User: The target is a bacterial DUF3592 domain-containing protein, and the binder is a nanobody.
Target sequence: MRWYRFSVSCLLIGISVAASFWFSPSGTGEYQTSPDGKFTAHASNMSRGTFIGRLQYIELRVVESVTQREVWRVEFRHEVVTVPDYGDRSKQSFVDWAQDSSSVTISVGGKRQVTIPMQ
Starting nanobody sequence: QVQLQESGGGLVQAGGSLRLSCAASGRTFSRYLMGWFRQAPGKEREFVATISSSGSSPYYTDSVKGRFTISRDNAKNTVYLQMNSLKPDDTAVYYCAAIPMGGNGDPGKPPRWYWGQGTQVTVSS

Backbone model:
Amino acid sequence: MRWYRFSVSCLLIGISVAASFWFSPSGTGEYQTSPDGKFTAHASNMSRGTFIGRLQYIELRVVESVTQREVWRVEFRHEVVTVPDYGDRSKQSFVDWAQDSSSVTISVGGKRQVTIPMQ
Amino acid sequence: QVQLQESGGGLVQAGGSLRLSCAASGRTFSRYLMGWFRQAPGKEREFVATISSSGSSPYYTDSVKGRFTISRDNAKNTVYLQMNSLKPDDTAVYYCAAIPMGGNGDPGKPPRWYWGQGTQVTVSS
């Protein structure tokens, strides 16, 4: 009967690991590196599990390309059916850097855009 | 899968010049932002210069503006760094980098940069 206690313990560990995967954010996205190479902007369609289903949102991040230090982050929940298909190589980019690398503009659905200045 | 090989490093006196070259593998070279980075002993790797995929738009860190010139030859899959008016502070290992301008990938994961093995530049006073 000690054997079934090991089996129950393994089952509980397996449930905990599965729950960790369910609640972990995942998604698809695109990145665009600034023309000077200093920054990389990420735009992603994200989801994560909750107790009542999966939550969908857009994540925007800008990092320093070499160090990966995050300099900007914002998340938007979206209920709009039409959101950018980030990472679809058949479509033009939704992430547009200014030629002088001073700002990045990210389309977030419909006519909405976010412009992030680097200074 | 890009392989980069730097050359042209060496010992030079202050005020001298060197020309670094970086040969890249494959025909995909023209799709990359190319750059030079340097690392002095005990310091973090720092940006020196980048050049756009077309070769028309160079960018420099402030400490090298007017002294260094980056260029590229997409027919030869090669990027160059002409270093003039060298100072002892320019002493470092110089790395060539191929930087993907954009793509898809896992959120929050860094894009894969490709690096050469480095070439030593030593500027004596």
Structures and binding outcomes alike are computed here, not measured, so every effect on binding is a prediction from a model. The first candidate makes two neighbouring replacements in the CDR3 loop, D106→P and P107→S. Is complex formation with the target favoured or disfavoured?

Reply: Favoured, by prediction, so this candidate becomes the template. Numbers simply count along each chain. In the start, the binder's D106 has no steady contact, while P107 lies against the target's G27, S44 and M46. Afterwards P106 only grazes G27 and T28, but S107 pairs backbone to backbone with G27 and still touches M46. Serine's backbone can hydrogen-bond more freely than proline's, which may help, though the two replacements were not separated.

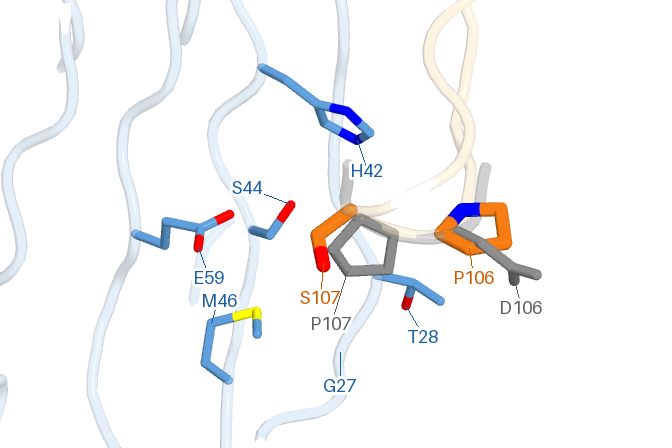
Close-up of D106→P and P107→S, with the old side chains in gray, the new ones in orange and target residues including G27, M46 and E59 in blue. Each close-up shows one of several predicted models, with close polar atoms joined by dashes; the text counts only contacts that most of the models share.

User: Next, G103→S, also in CDR3. How is the thermodynamic favourability of binding affected?

Reply: It goes down sharply in the prediction, and the template stays. G103 pairs backbone to backbone with the target's Y31. S103 loses that pairing; its side chain instead bonds to the backbone of G87 and rests against that residue. Other contacts go too: P100 with Y31, M101's backbone pairing with T33, and W113 with V66. The binder's R31 also ends up near the target's R89, and two positive charges repel. The likely reason is that even a small side chain at 103 disturbs the way the loop lies along the target strand.

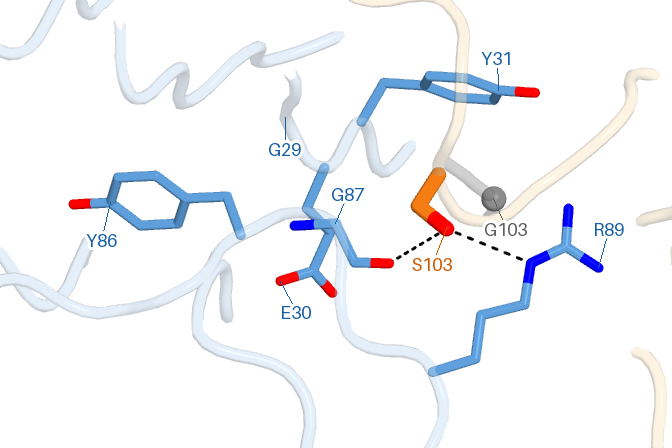
Close-up of G103→S beside target residues Y31, Y86, G87 and R89.

User: Now a pair outside CDR3: L33→F in CDR1 with T50→D in CDR2. Would that be a step backward for this binder?

Reply: Yes, a large one: predicted binding worsens greatly, and the template is kept. There, L33 sits against the target's G37, and T50 has no steady contact. The model finds no reliable placement for the double variant, so there are no new contacts to interpret. Phenylalanine is bulkier than leucine, and aspartate brings a negative charge close to a loop containing the target's own D36. Either could hurt, and the pair doesn't show which does.

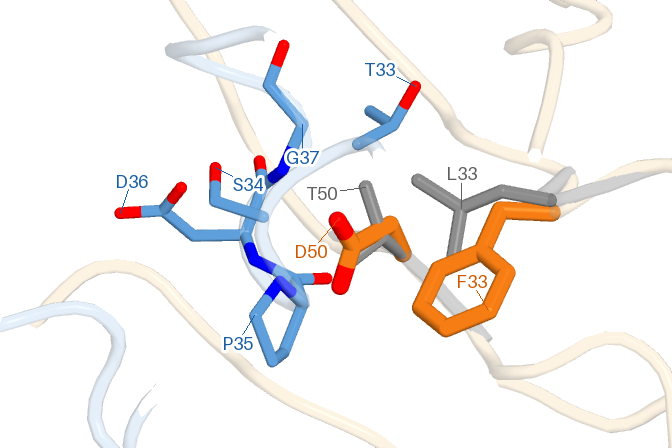
L33→F and T50→D laid onto the earlier design's pose, near target residues P35, D36 and G37.

User: Back to CDR3, with G105→H and P106→S. Is complex formation favoured or disfavoured?

Reply: Disfavoured, according to the model, so the template is unchanged. Yet the contacts look richer. G105 pairs backbone to backbone with G29, and H105 keeps that pairing. Its ring adds contacts with G29, E30, Y31 and H42, and its side chain bonds to S44 and to the backbone of E30. P111 also gains contact with H42, while residue 106 grazes G27 and T28 either way. The contacts don't explain the loss; they show only that more of them need not mean better predicted binding.

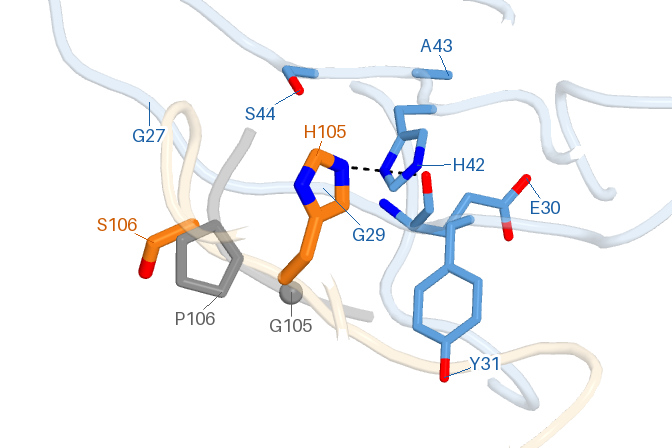
Close-up of G105→H and P106→S among target residues G29, E30, Y31, H42 and S44.

User: Then a single replacement in CDR1, L33→M. What happens to the thermodynamic favourability of binding?

Reply: It is predicted to go down, and the template stands. L33 rests on G37 of the target. M33 keeps that contact and adds one with T33, so nothing visible is lost. Methionine is also hydrophobic, but its chain is unbranched and more flexible, and may fill this spot less neatly. That is only an inference, since the contacts alone would not predict a loss.

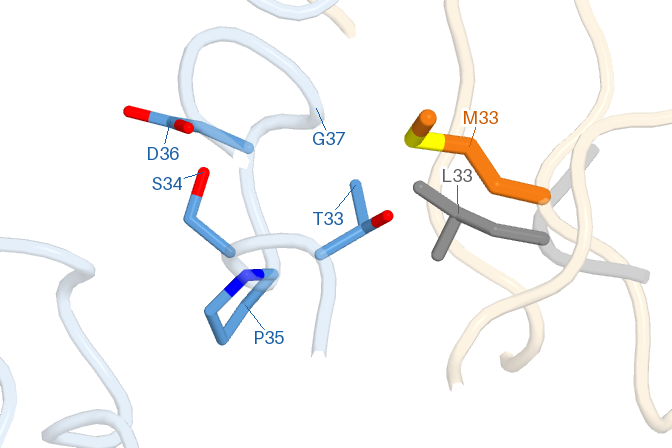
Close-up of L33→M beside target residues T33, P35 and G37.

User: And L33→Y at the same position? Would that be a step backward?

Reply: Yes, the prediction is for weaker binding, and the template doesn't change. Tyrosine loses leucine's contact with G37 and settles into no steady contact of its own. The binder's Y59, in CDR2, gains contact with the target's D36, but that doesn't make up for it. A large ring carrying a polar hydroxyl probably suits this spot less well than a compact, greasy side chain.

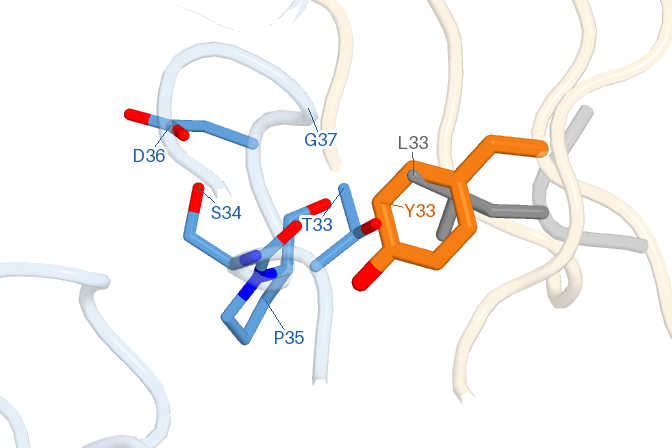
Close-up of L33→Y beside target residues P35, D36 and G37.

User: The next candidate returns to CDR3 with G102→M and P106→N. Is complex formation favoured or disfavoured?

Reply: Strongly disfavoured in the prediction, so it is not carried forward. G102 only brushes the target's Y31 and Q32, whereas M102 makes firmer contact with Q32. At 106, proline and asparagine alike just skim G27 and T28. One possible reason is that glycine's flexibility matters to the loop at 102, but the contacts don't show it, and the replacement at 106 may share the blame.

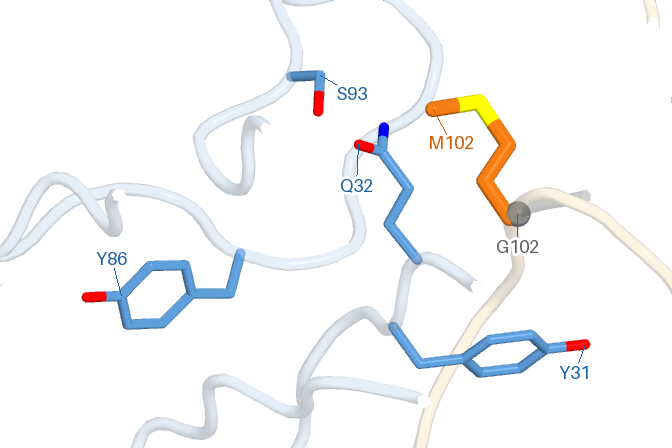
Close-up of G102→M near target residues Y31, Q32 and Y86.

User: Now P110→F, near the end of CDR3. How does it affect the thermodynamic favourability of binding?

Reply: It goes up, by prediction, and this candidate is the new template. P110 touches only the target's Q68. F110 instead lies against T40, H42, R61 and V63, a wider patch on the strands. L33 now also reaches P35, and T50 and Y59 both gain contact with D36, while P100 loses Y31. A broad aromatic ring can cover more of this mixed surface than proline can, which probably accounts for the gain.

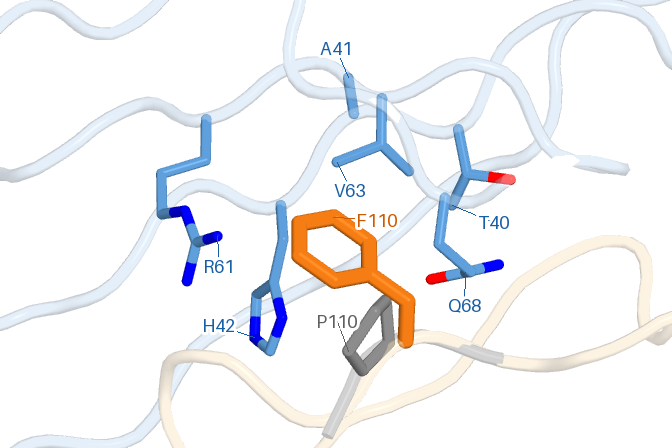
Close-up of P110→F against target residues T40, H42, R61 and V63.

User: With F110 in place, L33→F is combined with T50→K. A step backward?

Reply: Yes, and a big one in the model's estimate, so the template remains. In it, L33 touches P35, while T50 rests on D36 and its side chain bonds to the backbone of P35. The double variant has no trustworthy pose, so what replaces those contacts is unknown. Lysine's positive charge might be expected to suit D36, but it is also much longer than threonine, and the bulkier F33 changes at the same time. The cause can't be assigned to either.

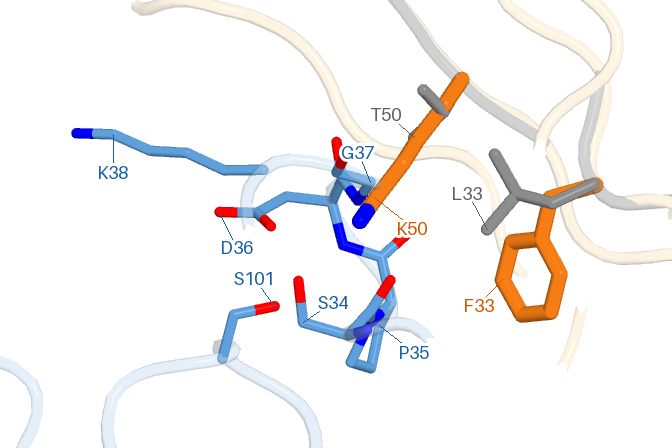
L33→F and T50→K laid onto the earlier design's pose, near target residues P35, D36 and G37.

User: Two more in CDR3: I99→N and G108→S. Is complex formation favoured or disfavoured?

Reply: Heavily disfavoured, as modelled, and the template stays put. I99 packs against the target's T33, while N99 hardly meets it. G108 grazes H42 and R61, and S108 has no steady contact. Elsewhere L33 loses P35, P100 loses its backbone bond to T33, and S107 exchanges a bond with E59 for a backbone bond to R61. Swapping a greasy side chain for a polar one at 99 is a plausible cause, though G108→S could contribute.

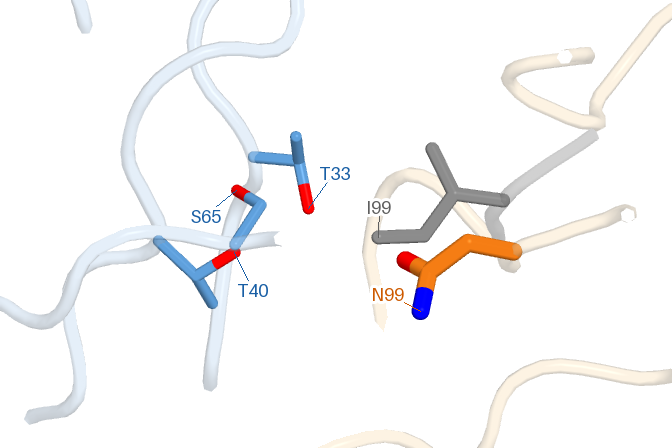
Close-up of I99→N near target residues T33, T40 and S65.

User: Next, M101→A with N104→Y, again in CDR3. What becomes of the thermodynamic favourability?

Reply: It is predicted to rise, and this pair joins the template. A101 keeps M101's backbone-to-backbone pairing with T33, so the trimmed side chain costs no listed contact. N104's side chain bonds to the backbone of G29; Y104 gives that up and spreads over E30, Y86, G87, D88 and R89. S107 loses its bond with E59. The broad contact made by the tyrosine ring is the likeliest source of the gain, but M101→A was never tested apart from it.

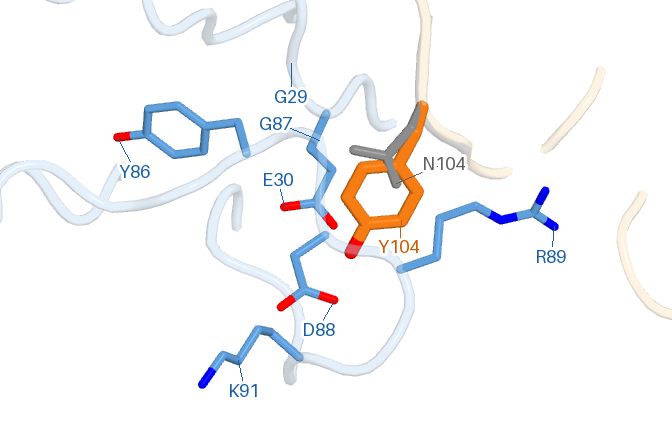
Close-up of N104→Y over target residues E30, Y86, G87, D88 and R89.

User: K109→Y, still in CDR3: would that be a step backward?

Reply: No, more like standing still: predicted binding is about the same, and the template is retained. K109 barely meets the target's H42. Y109 packs on Y31 and forms a backbone bond to H42, yet these additions bring no clear benefit. The position seems tolerant, with neither lysine's charge nor tyrosine's ring mattering much.

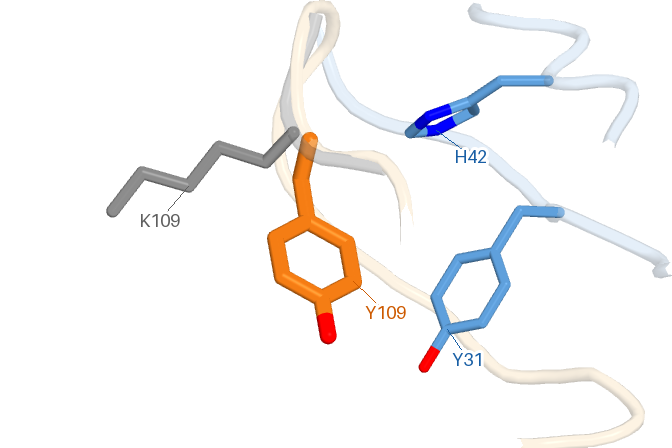
Close-up of K109→Y beside target residues Y31 and H42.

User: Two CDR1 replacements follow, R31→I and L33→A. Is complex formation favoured or disfavoured?

Reply: Disfavoured by a wide margin, the model suggests, so the template holds. Residue 31 has no steady contact before or after. L33 touches P35 and G37, and A33 reaches neither. T50 also loses D36, P106 its backbone bond to H42, and P111 its backbone bond to Q68, while S107 regains E59. Alanine is probably too small to fill leucine's place, though R31→I can't be cleared.

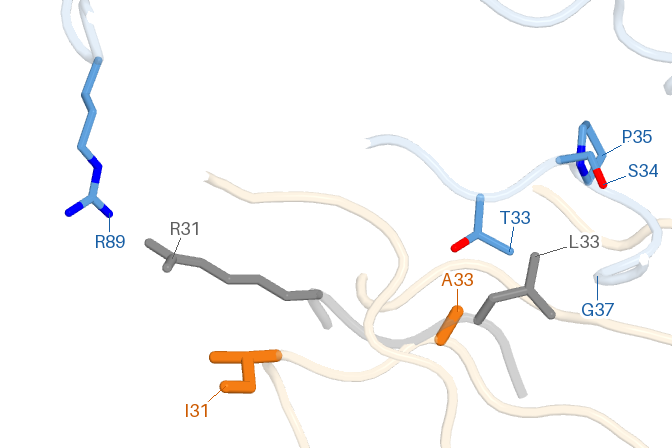
Close-up of R31→I and L33→A near target residues P35, G37 and R89.

User: How do G108→Y and P111→Y, together in CDR3, affect the thermodynamic favourability of binding?

Reply: It falls a long way in the prediction, and the template is untouched. G108 grazes H42 and R61; Y108 finds no steady contact. P111 packs on Y31 and T40 and makes a backbone bond to Q68. Y111 touches Y31, T40, H42 and Q68, but that backbone bond is gone. G105 and P106 lose their backbone bonds to H42, and F110 loses T40. Two bulky rings have probably pushed the loop out of place, and the pair leaves open which one matters more.

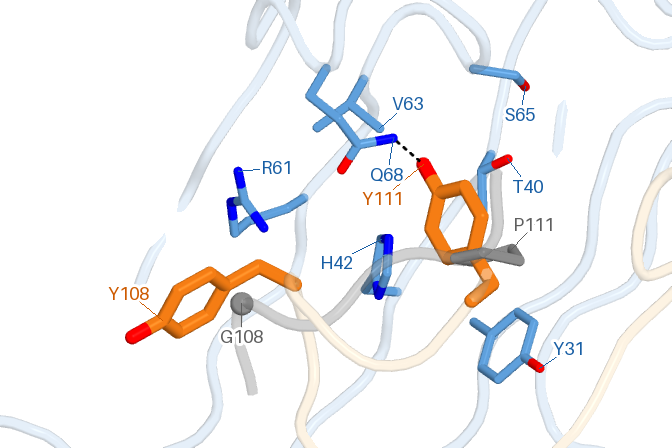
Close-up of G108→Y and P111→Y around target residues Y31, T40, H42, R61 and Q68.

User: Position 33 again, now L33→I alone. A step backward?

Reply: No, it neither helps nor harms in the prediction, and the template is kept. I33 holds on to G37 and trades P35 for T33. R112 gains contact with Q68, while Y104 loses G87 and R89. Isoleucine is as greasy as leucine, branched and the same size, which may be why it is tolerated.

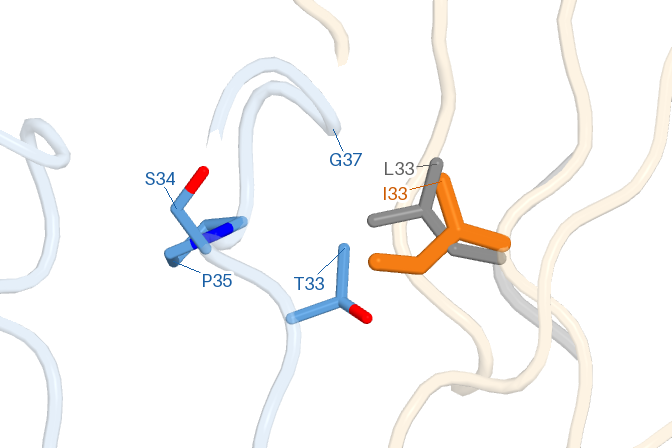
Close-up of L33→I beside target residues T33, P35 and G37.

User: What about L33→F with F110→R? Is complex formation favoured or disfavoured?

Reply: Very much disfavoured, on the model's reckoning, so the template survives. F33 keeps P35 but loses G37. F110 covers T40, H42, R61 and V63; R110 instead touches Q68 and sits near R61, like charge facing like. G105 and P106 lose their backbone bonds to H42, although S107 gains G27 and K109 gains Y31. Lost aromatic cover and charge repulsion at 110 are a reasonable explanation, with F33 possibly adding to the harm.

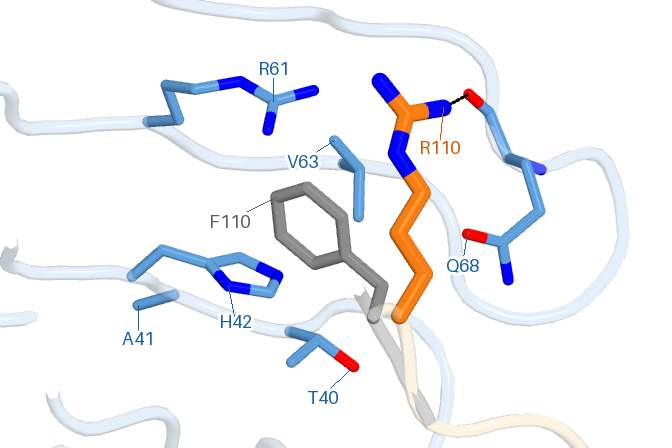
Close-up of F110→R near target residues T40, H42, R61, V63 and Q68.

User: And T50→R in CDR2 with S107→H in CDR3: what does that do to the thermodynamic favourability?

Reply: It drops steeply, by prediction, and the template is not replaced. R50 keeps T50's contacts, resting on D36 with a side-chain bond to its backbone. H107 keeps the backbone pairing with G27 and the contact with M46, then adds packing on G27 and a bond with E59. The listed losses are Y59's contact with D36 and P106's backbone bond to H42. These seem too small to explain so large a drop, and the culprit stays unknown.

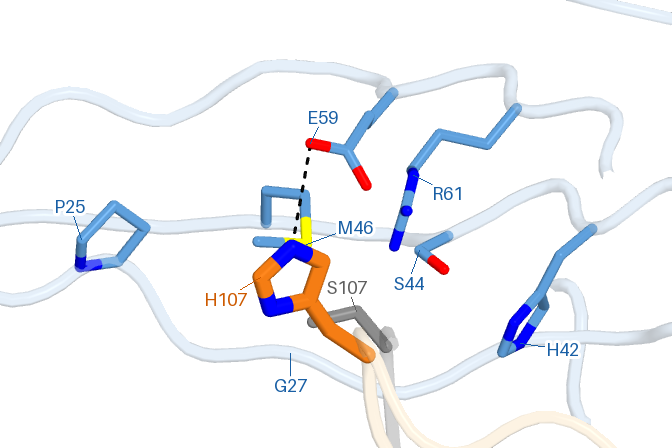
Close-up of S107→H near target residues G27, M46 and E59.

User: One more CDR3 pair, G103→Y and P111→H. Would it be a step backward?

Reply: Yes, a severe one as predicted, and the template stands. In it, G103 pairs backbone to backbone with Y31, while P111 packs on Y31 and T40 and bonds through its backbone to Q68. The model gives no dependable pose for the variant, so the fate of those contacts is unknown. A large side chain at 103 is a likely problem, given that glycine's backbone lies right against the strand, but P111→H may matter as well.

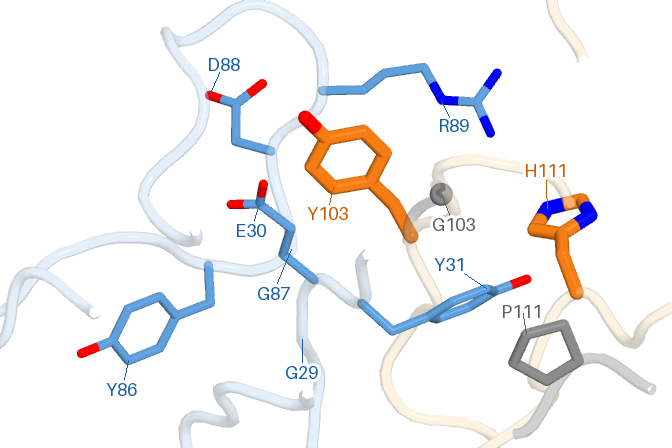
Close-up of G103→Y and P111→H near target residues Y31, Y86, G87 and R89.

User: Which design is best overall?

Reply: The template that took in M101→A and N104→Y. It also carries D106→P, P107→S and P110→F, and its predicted binding is far better than the start's.
Final nanobody sequence: QVQLQESGGGLVQAGGSLRLSCAASGRTFSRYLMGWFRQAPGKEREFVATISSSGSSPYYTDSVKGRFTISRDNAKNTVYLQMNSLKPDDTAVYYCAAIPAGGYGPSGKFPRWYWGQGTQVTVSS

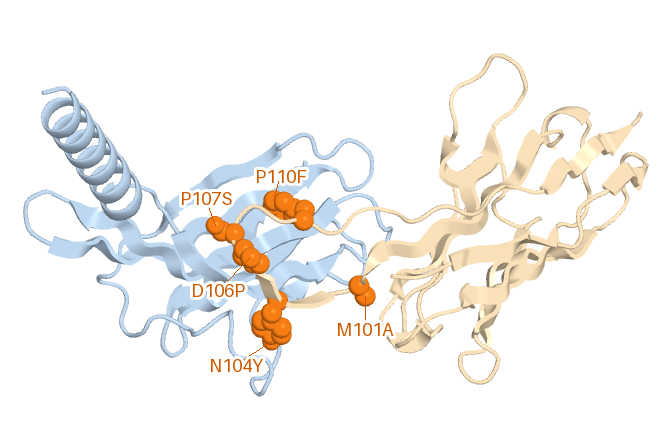
The whole final complex, with the target in pale blue, the nanobody in pale orange and the side chains that differ from the start as orange spheres.

User: So what does this target want from a binder?

Reply: The predictions favor a CDR3 that runs along the target's G27–T33 strand, with the backbones of A101, G103, G105 and S107 pairing with T33, Y31, G29 and G27. Glycine is favored at 103, where serine alone was costly. Changes at 102, 105, 106, 108 and 111 also did badly, but only in pairs, so caution there is sensible rather than proven.

Around that strand, broad aromatic rings are favored at two places: F110 over T40, H42, R61 and V63, and Y104 over E30 and the Y86–R89 loop. A positive charge at 110, close to R61, looks unwise. I99 appears to want a greasy side chain against T33, while 109 accepts lysine or tyrosine.

By the P35–G37 loop, position 33 favors leucine or isoleucine. Methionine and tyrosine are each predicted to be worse, and phenylalanine and alanine failed in combinations. T50, small and able to hydrogen-bond, is best left alone: aspartate, lysine and arginine all appeared in failed pairs. W113 and the framework's F37, both resting on V66, were never varied, so keeping them is the cautious choice.

Above all, the predictions warn against judging a replacement by its number of contacts. H105 and M33 both gained some and still came out worse.